# Designing a minibinder against an actinomycete SGNH/GDSL hydrolase

The target is an SGNH/GDSL hydrolase family protein from Actinomycetes.

Target sequence: MRYVALGDSFTEGVGDPAPGGGLRGWADLVAAGLAAGRDEPVHYANLAIRGRLIDQIVDQQLPAALALEPAPTVMTFNGGGNDMMRAGWDTGHVVDLCLRVVAATADAGVSLIMLSGPDPTARLPRGRVFADRADAMMAALHDLGERHDHVTFVHNYGDAEMRRAAYWSPDRLHLNPLGHSRVAARVLTAMGVPTDLPRDDAPDPSAPGVLGEARYVATYVLPWLARRLTGRSSGDGREPKHPGWVEVPRASSL

Starting binder: MKLTFDELKARLSPRHRDIILRFGEKYGLSRDQVYDILESAVGQDDYEVKDDVLETLEGFANR

Predicted structure:
Amino acid sequence: MRYVALGDSFTEGVGDPAPGGGLRGWADLVAAGLAAGRDEPVHYANLAIRGRLIDQIVDQQLPAALALEPAPTVMTFNGGGNDMMRAGWDTGHVVDLCLRVVAATADAGVSLIMLSGPDPTARLPRGRVFADRADAMMAALHDLGERHDHVTFVHNYGDAEMRRAAYWSPDRLHLNPLGHSRVAARVLTAMGVPTDLPRDDAPDPSAPGVLGEARYVATYVLPWLARRLTGRSSGDGREPKHPGWVEVPRASSL
Amino acid sequence: MKLTFDELKARLSPRHRDIILRFGEKYGLSRDQVYDILESAVGQDDYEVKDDVLETLEGFANR
């Protein structure tokens, strides 16, 4: 099995630091879950880069994924979350880009898992704008999953449990380790792969006070603001964590 | 040459500078922090980018 993941910060694993440095994330956990029950090696690539817009994912990561040697057998695709928070949103354009992924994977004989991100709107400043765009995209993705036999849709946006603060990192935009584990469990279940990954039951953190909100703004909002006003992206100059195939370590006996 | 605080405010639309000032007041930003935001906004030539970013900042200011 050769698994390639496409996307942005959600798929890169932002919010889920790895024990040895770098990022883990739900896609690493999916790759590990696929390897756990197999006699054959699982190969994994992850082309995701934080800050990418869906045009960049489809125009750059999709052809790179399909050009891997040997060819992928399974792909996960996620995109559009960064786009939903920007001017110039066009649901029809985003759906057309998703259709290009569906067509390209069908032509290549690749099984496609399309994911929505979880619903962040409880803590976003323009939540209604995001929700309206997300609702339109979710309807289209559901339809694509119904109409195409090689496509499975994992509807994380509709998962009410992941709206709870317990699954989100302090930046309120990215999942924490429990949130990434829940996404990985949902993906593995959708693939028919048994998994013991944790996916529920943590208490919500205490609401921040005035000083906690000021610290949040200084730590997360101001750096974001500076990047946006100067034309920078958090993904500028970054390379994918796995631009080519790596063999997945079997699960530790620990 | 570094612009003054009042010169930066004068170079922004009334709406955009009001958003920045209300955000700074709400979250207790220092004058230097507010200055840096004003300067970055004045330096952004693309109005659509500037307006989009500052509408998001307004969302924070209105919470």
């Amino acid at each position: 099995m050769r698994y390639v993941a496409l996307g942005d910060s959600f798929t890169e694993g932002v919010g889920d630091p790895a024990p040895g440095g770098g990022l883990r994330g739900w896609a690493d956990l999916v790759a590990a879950g696929l390897a756990a029950g197999r006699d054959e090696p699982v190969h994994y690539a992850n082309l995701a880069i934080r800050g990418r817009l869906i045009d960049q994912i489809v125009d750059q990561q999709l052809p790179a994924a399909l050009a891997l040697e040997p060819a992928p057998t399974v792909m996960t695709f996620n995109g559009g979350g960064n786009d939903m928070m920007r001017a110039g949103w066009d649901t029809g354009h985003v759906v057309d880009l998703c259709l290009r992924v569906v067509a390209a994977t069908a032509d290549a004989g690749v099984s496609l898992i399309m994911l929505s991100g979880p619903d962040p709107t409880a803590r976003l400043p323009r939540g209604r704008v995001f929700a309206d765009r997300a609702d339109a995209m979710m309807a289209a993705l559901h339809d694509l999953g119904e109409r195409h036999d090689h496509v499975t849709f994992v509807h994380n946006y509709g998962d009410a449990e992941m709206r709870r603060a317990a699954y989100w990192s302090p930046d309120r935009l990215h999942l924490n380790p429990l949130g990434h584990s829940r996404v990985a469990a949902r993906v593995l279940t959708a693939m028919g792969v048994p998994t013991d990954l944790p996916r529920d039951d943590a208490p919500d953190p205490s609401a921040p006070g005035v000083l906690g909100e000021a610290r949040y703004v200084a730590t997360y909002v101001l750096p974001w603001l500076a990047r946006r006003l100067t034309g920078r992206s958090s993904g500028d100059g970054r390379e994918p964590k796995h631009p080519g195939w790596v063999e997945v370590p079997r699960a530790s006996s620990l | 040459m570094k612009l003054t605080f009042d010169e930066l405010k004068a170079r922004l639309s009334p709406r955009h500078r009001d958003i920045i000032l209300r955000f700074g007041e709400k979250y207790g930003l220092s004058r230097d922090q507010v200055y840096d935001i004003l300067e970055s906004a004045v330096g952004q030539d693309d109005y659509e980018v500037k307006d989009d970013v500052l509408e998001t900042l307004e969302g924070f200011a209105n919470r």

All structures and outcomes described here are computed predictions, not measurements.

## The binder's loop and helices

The first variant makes the edit Q44M. The binder's Gln44, in a loop, lies against the target's Leu229 and hydrogen-bonds to its backbone. The variant is predicted to bind much more weakly than the start. No reliable pose emerges, leaving no contacts to explain the loss.

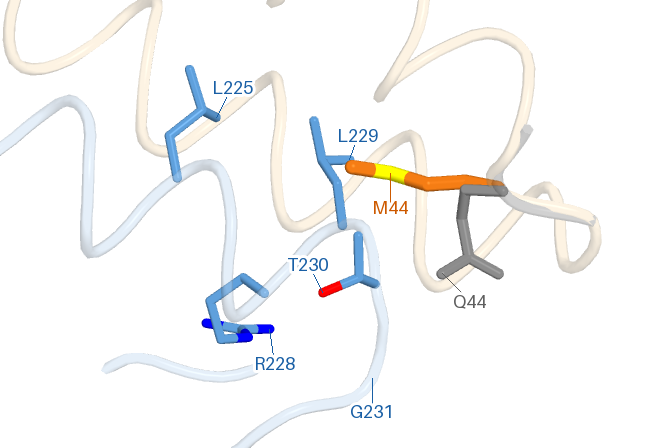
Q44M laid onto the earlier pose near the target's Arg228, Leu229 and Thr230, with the old side chain gray, the new one orange and target residues blue. Each close-up shows one of several predicted models, with close polar atoms joined by dashes; the discussion ignores those that don't recur across predictions.

G59P replaces a glycine in binder helix 4 that only grazes the target's Pro125. Predicted binding is far worse. The proline rests on Pro125 and the binder's Thr56 settles against the target's Arg126, but the pose shifts. Proline lacks the backbone NH a helix needs, so it probably distorts helix 4.

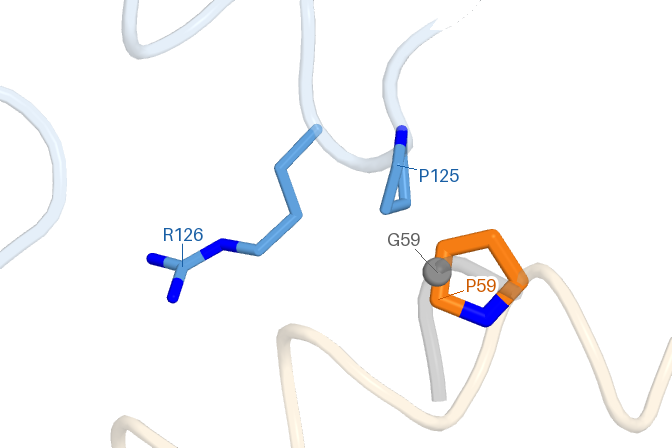
G59P beside the target's Pro125 and Arg126.

The next variant combines F23T, L29Q and E55S. Phe23, in binder helix 2, covers the target's Val217 and Leu222; the loop residue Leu29 also touches Leu222; and Glu55, in helix 4, forms a salt bridge with the target's Arg126. It is predicted to bind much more weakly. Thr23 makes no lasting contact, Gln29 stays on Leu222, and Ser55 hardly reaches Arg126. Lost hydrophobic cover and the lost charge pair could both contribute.

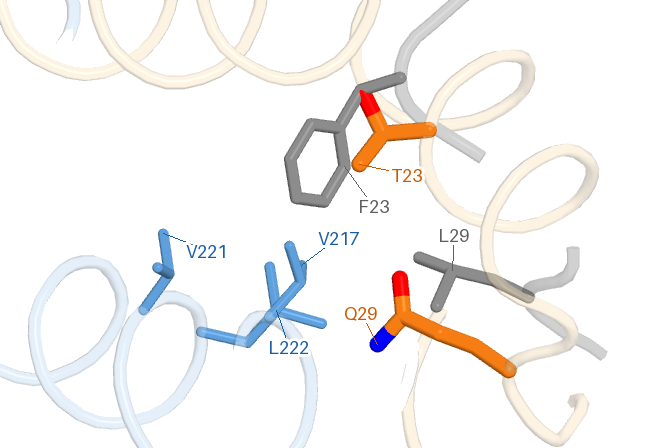
F23T and L29Q near the target's Val217, Val221 and Leu222.

Q44S, T56I and F60L come together. Gln44 holds the target's Leu229, while in helix 4, Thr56 hydrogen-bonds to the target's Arg126 and touches Trp224, and Phe60 sits among Pro125, Tyr216 and Val221. The combination is predicted to bind far worse. Ser44 and Ile56 lose their predecessors' hydrogen bonds, although Ile56 lies against Pro125, Arg126 and Trp224. Leu60 falls short of Tyr216. Any of these losses may matter.

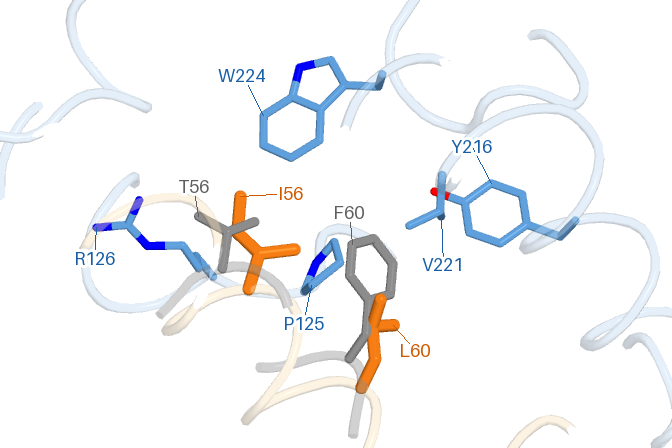
T56I and F60L among the target's Pro125, Arg126, Tyr216, Val221 and Trp224.

## Helix 3 against the target's hydrophobic helix

S40L changes a serine in binder helix 3 that touches the target's Leu229. This variant is predicted to bind more tightly and becomes the best design so far. Leu40 keeps that contact and also reaches the target's Ala226. A larger nonpolar side chain likely covers this greasy surface better than a small hydroxyl does.

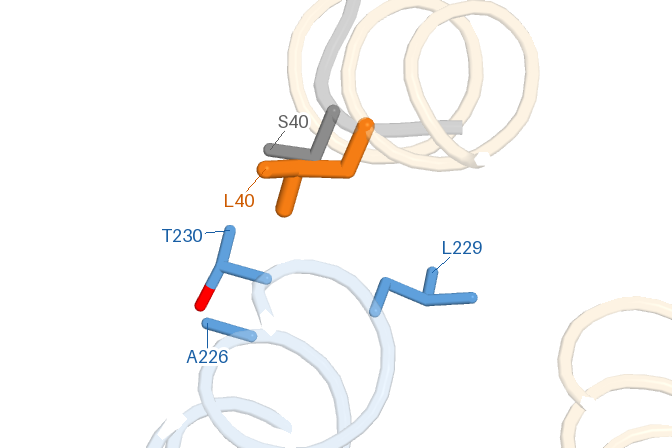
S40L beside the target's Ala226, Leu229 and Thr230.

One turn away, I37Y replaces an isoleucine resting on the target's Leu225. Compared with the Leu40 design, it is predicted to bind much more weakly. Tyr37 touches Leu222 as well as Leu225, so the contacts alone do not explain the drop. The ring may be too bulky, or its hydroxyl poorly placed among leucines.

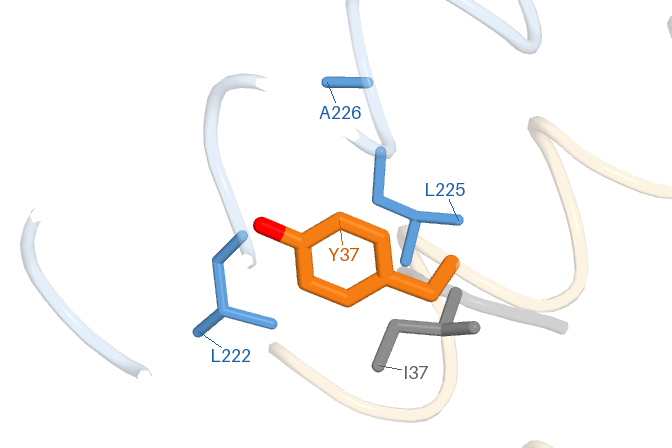
I37Y near the target's Leu222, Leu225 and Ala226.

## The C-terminus, helix 4 and helix 2

R63M alters the binder's last residue, which leans on the target's Arg123 and hydrogen-bonds to the backbone of Arg123 and Leu124. The variant is predicted to bind better and is carried forward. Met63 gives up the hydrogen bonds and lies along Arg123, Leu124 and Pro125. A flexible, neutral chain plausibly suits this loop, offering nonpolar contact without adding positive charge near its arginines.

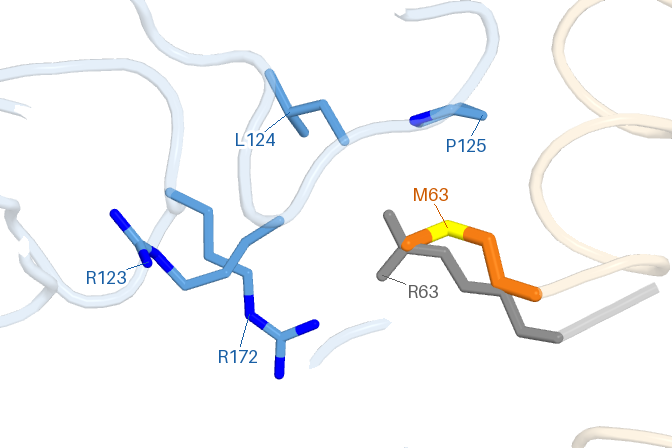
R63M near the target's Arg123, Leu124, Pro125 and Arg172.

D52E, E55L and F60Y all fall in helix 4. Asp52 touches the target's Arg86 and Ala87, hydrogen-bonds to the Ala87 backbone, and forms salt bridges with Arg126 and Arg228. Glu55 also pairs with Arg126, and Phe60 contacts Pro125, Tyr216 and Val221. Predicted binding is about the same, and the edits are not kept. Glu52 retains the Arg86 and Ala87 contacts without the salt bridges, Leu55 merely rests on Arg126, and Tyr60 adds a hydrogen bond to Tyr216. Gains and losses may cancel.

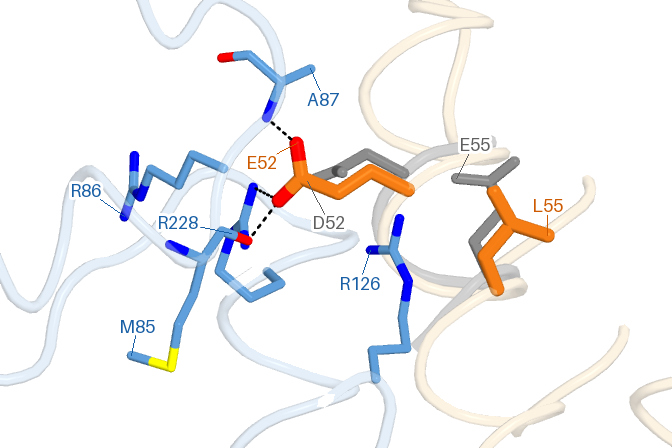
D52E and E55L near the target's Arg86, Ala87, Arg126 and Arg228.

F23L trims the helix 2 ring that, in the best design so far, spans the target's Val217, Val221 and Leu222. The result is predicted to bind far worse. Leu23 only brushes Leu222. Being hydrophobic appears insufficient here: the position probably needs the ring's reach, which threonine also lacked.

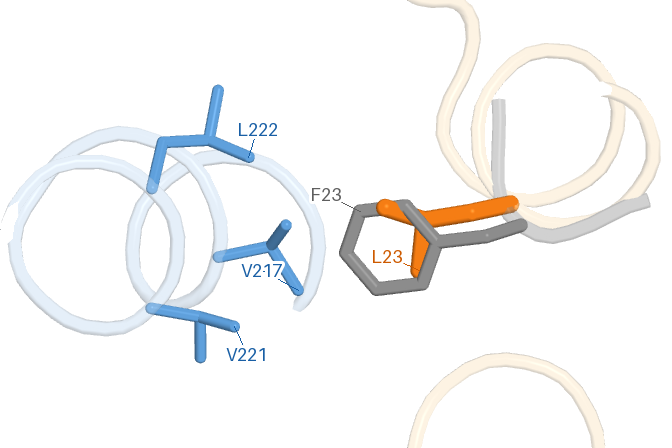
F23L facing the target's Val217, Val221 and Leu222.

M63P replaces the methionine lying along the target's Arg123, Leu124 and Pro125. This variant is predicted to bind more weakly. Pro63 holds no steady contact, probably because it is too short and rigid to reach the loop that both arginine and methionine touched.

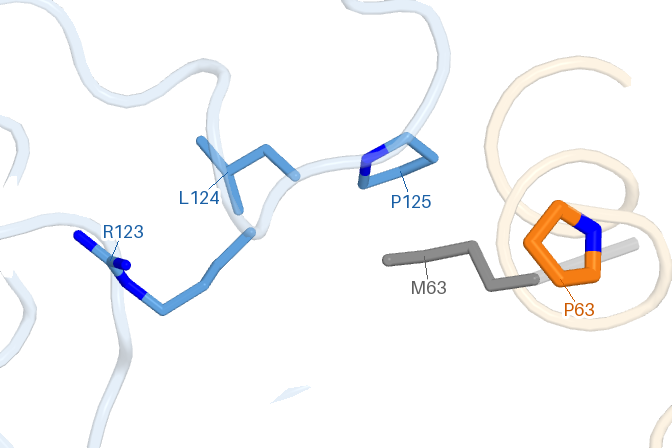
M63P near the target's Arg123, Leu124 and Pro125.

With F60V, the edit falls on the ring set among the target's Pro125, Tyr216 and Val221. Weaker binding is predicted. Val60 keeps Pro125 and Val221 but misses Tyr216, as leucine did. The binder's Tyr27 and Ile37 also lose touch with the target's Glu213 and Leu222, respectively. An aromatic ring seems to fill this space better.

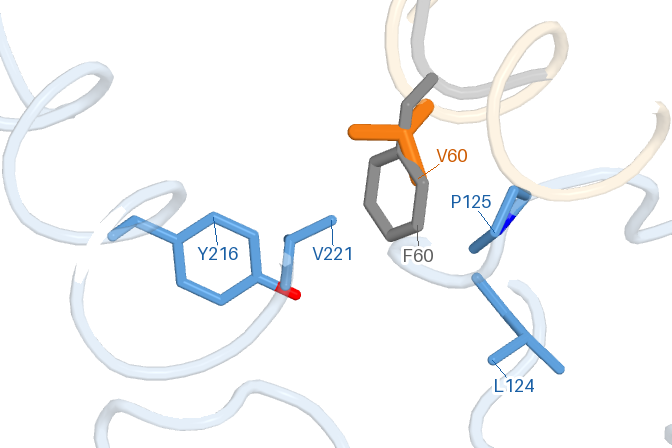
F60V among the target's Leu124, Pro125, Tyr216 and Val221.

## Helix 4 and the target's arginines

Another variant joins D52E, L54M and F60Y. Asp52 bridges to the target's Arg126 and Arg228 while holding Arg86 and Ala87, Leu54 has no stable target contact, and Phe60 meets Pro125, Tyr216 and Val221. It is predicted to bind more tightly and becomes the best design so far, with all three edits kept.

Glu52 retains Arg86, the Ala87 backbone hydrogen bond and the Arg228 salt bridge. Tyr60 hydrogen-bonds to Tyr216, Met54 stays off the target, and the binder's Val49 now touches Arg228. The earlier variant with D52E and F60Y lacked Met54 and had leucine at 55. Keeping Glu55 paired with Arg126 may explain the difference, but an indirect effect of Met54 cannot be excluded.

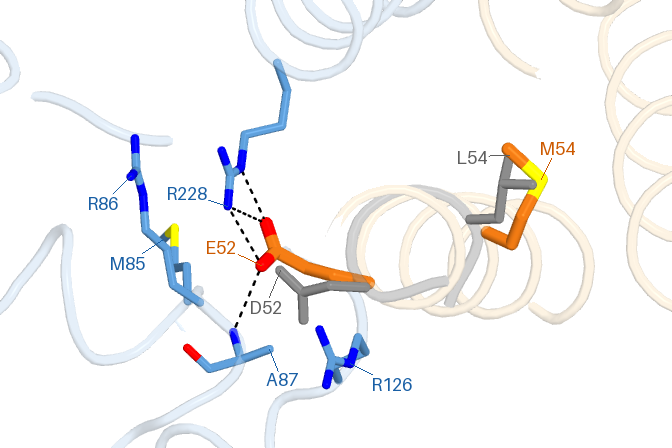
D52E and L54M, with the target's Arg86, Ala87, Arg126 and Arg228.

Y27R, E52D and L57K are tried together. Tyr27, in helix 2, touches the target's Glu213 and Val217; Glu52 holds Arg86, Ala87 and Arg228; and Leu57, in helix 4, rests on Leu225. The variant is predicted to bind much worse, and its placement on the target is uncertain. Earlier designs accommodated Asp52, so the positive charges introduced against hydrophobic residues are the likelier causes, though neither is tested alone.

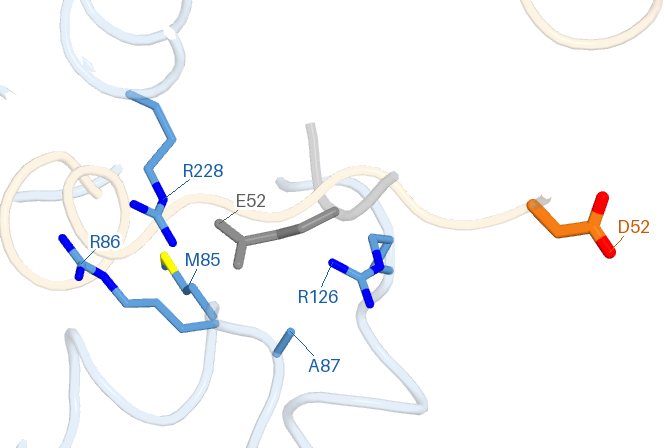
E52D laid onto the earlier pose near the target's Arg86, Ala87, Arg126 and Arg228.

E52V removes the acid that pairs with the target's Arg228, touches Arg86 and hydrogen-bonds to the Ala87 backbone. Predicted binding is far weaker, again without a dependable pose. Valine's side chain can neither accept a hydrogen bond nor complement the surrounding arginines, which may be why.

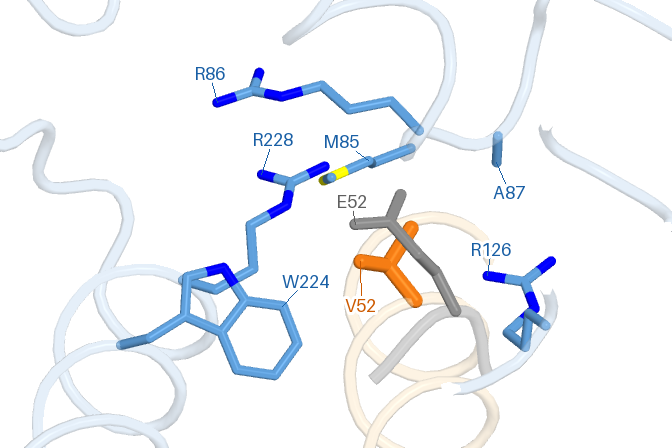
E52V laid onto the earlier pose near the target's Arg86, Ala87, Arg126 and Arg228.

## Around the target's Arg228 and Leu229

Q44S, now on its own, shortens the glutamine that touches the target's Leu229 and hydrogen-bonds to its backbone. It is predicted to bind about as well, and Gln44 stays. Ser44 barely reaches Leu229, so the hydrogen bond looks dispensable in this design. Methionine's earlier penalty may therefore reflect its bulk or nonpolar character. The result also points toward T56I or F60L in the earlier combination, although the surrounding design has since changed.

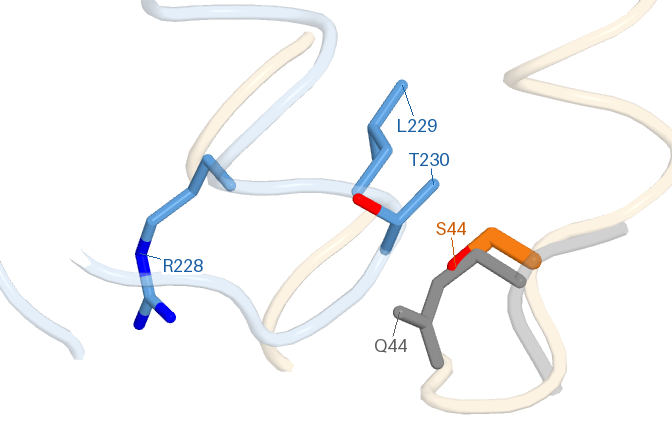
Q44S near the target's Arg228, Leu229 and Thr230.

E52K reverses the charge of the residue holding the target's Arg86, Ala87 and Arg228. This variant is predicted to bind far worse. Lys52 loses those contacts and only skims the target's Met85 and Val129, while the binder's Val49 leaves Arg228. Repulsion from the arginines is likely. Taken with valine, this suggests that position 52 needs an acid.

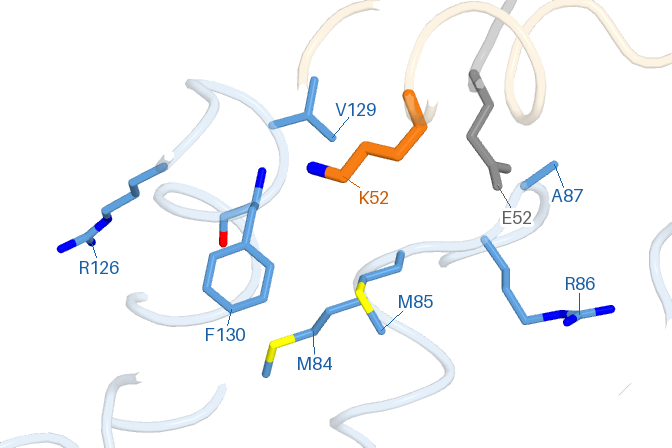
E52K near the target's Met85, Arg86, Ala87, Arg126 and Val129.

V53I enlarges a helix 4 valine nestled among the target's Trp224, Leu225, Arg228 and Leu229. The edit is predicted to weaken binding. Ile53 loses Leu225, and the binder's Ile37 and Val49 lose Leu222 and Arg228, respectively, even though Glu52 gains a salt bridge with Arg126. The extra carbon probably disturbs an already snug fit.

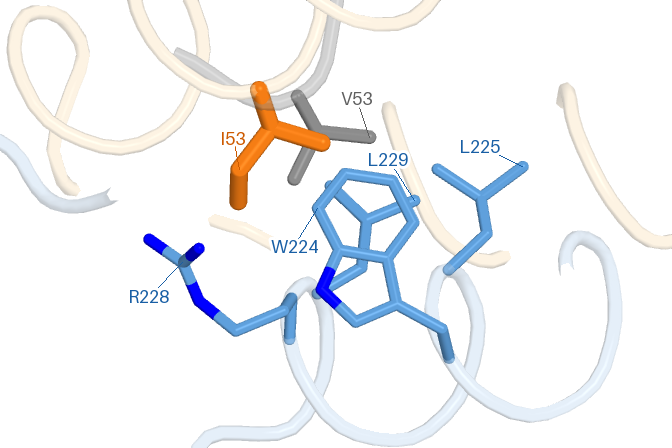
V53I among the target's Trp224, Leu225, Arg228 and Leu229.

## What the predictions favor

The best design overall carries S40L, D52E, L54M, F60Y and R63M. It is predicted to bind much more tightly than the start, with a confidently modelled interface.

Final binder: MKLTFDELKARLSPRHRDIILRFGEKYGLSRDQVYDILELAVGQDDYEVKDEVMETLEGYANM

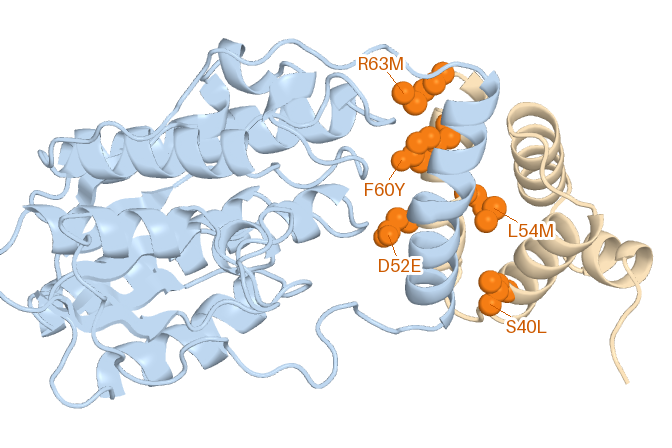
The final complex, with the target pale blue, the binder pale orange and the side chains that differ from the start as orange spheres.

The predictions favor close nonpolar cover of the target's helical face from Val217 to Leu229. On the binder, that means a phenylalanine at 23, isoleucine at 37, leucine at 40 and a compact valine at 53. Tyr27, Leu29 and Leu57 complete the patch, though they were changed only in combinations.

At the polar edge, they favor an acid at binder position 52, facing the target's Ala87 backbone and Arg228, and probably Glu55 against Arg126. Position 60 suits an aromatic ring that reaches the target's Tyr216, and position 63 a flexible nonpolar chain along Leu124 and Pro125. Position 44 accepts glutamine or serine.

The changes to avoid are smaller side chains at 23 or 60, bulkier ones at 37 or 53, methionine at 44, a nonpolar or positive residue at 52, and proline at 59 or 63.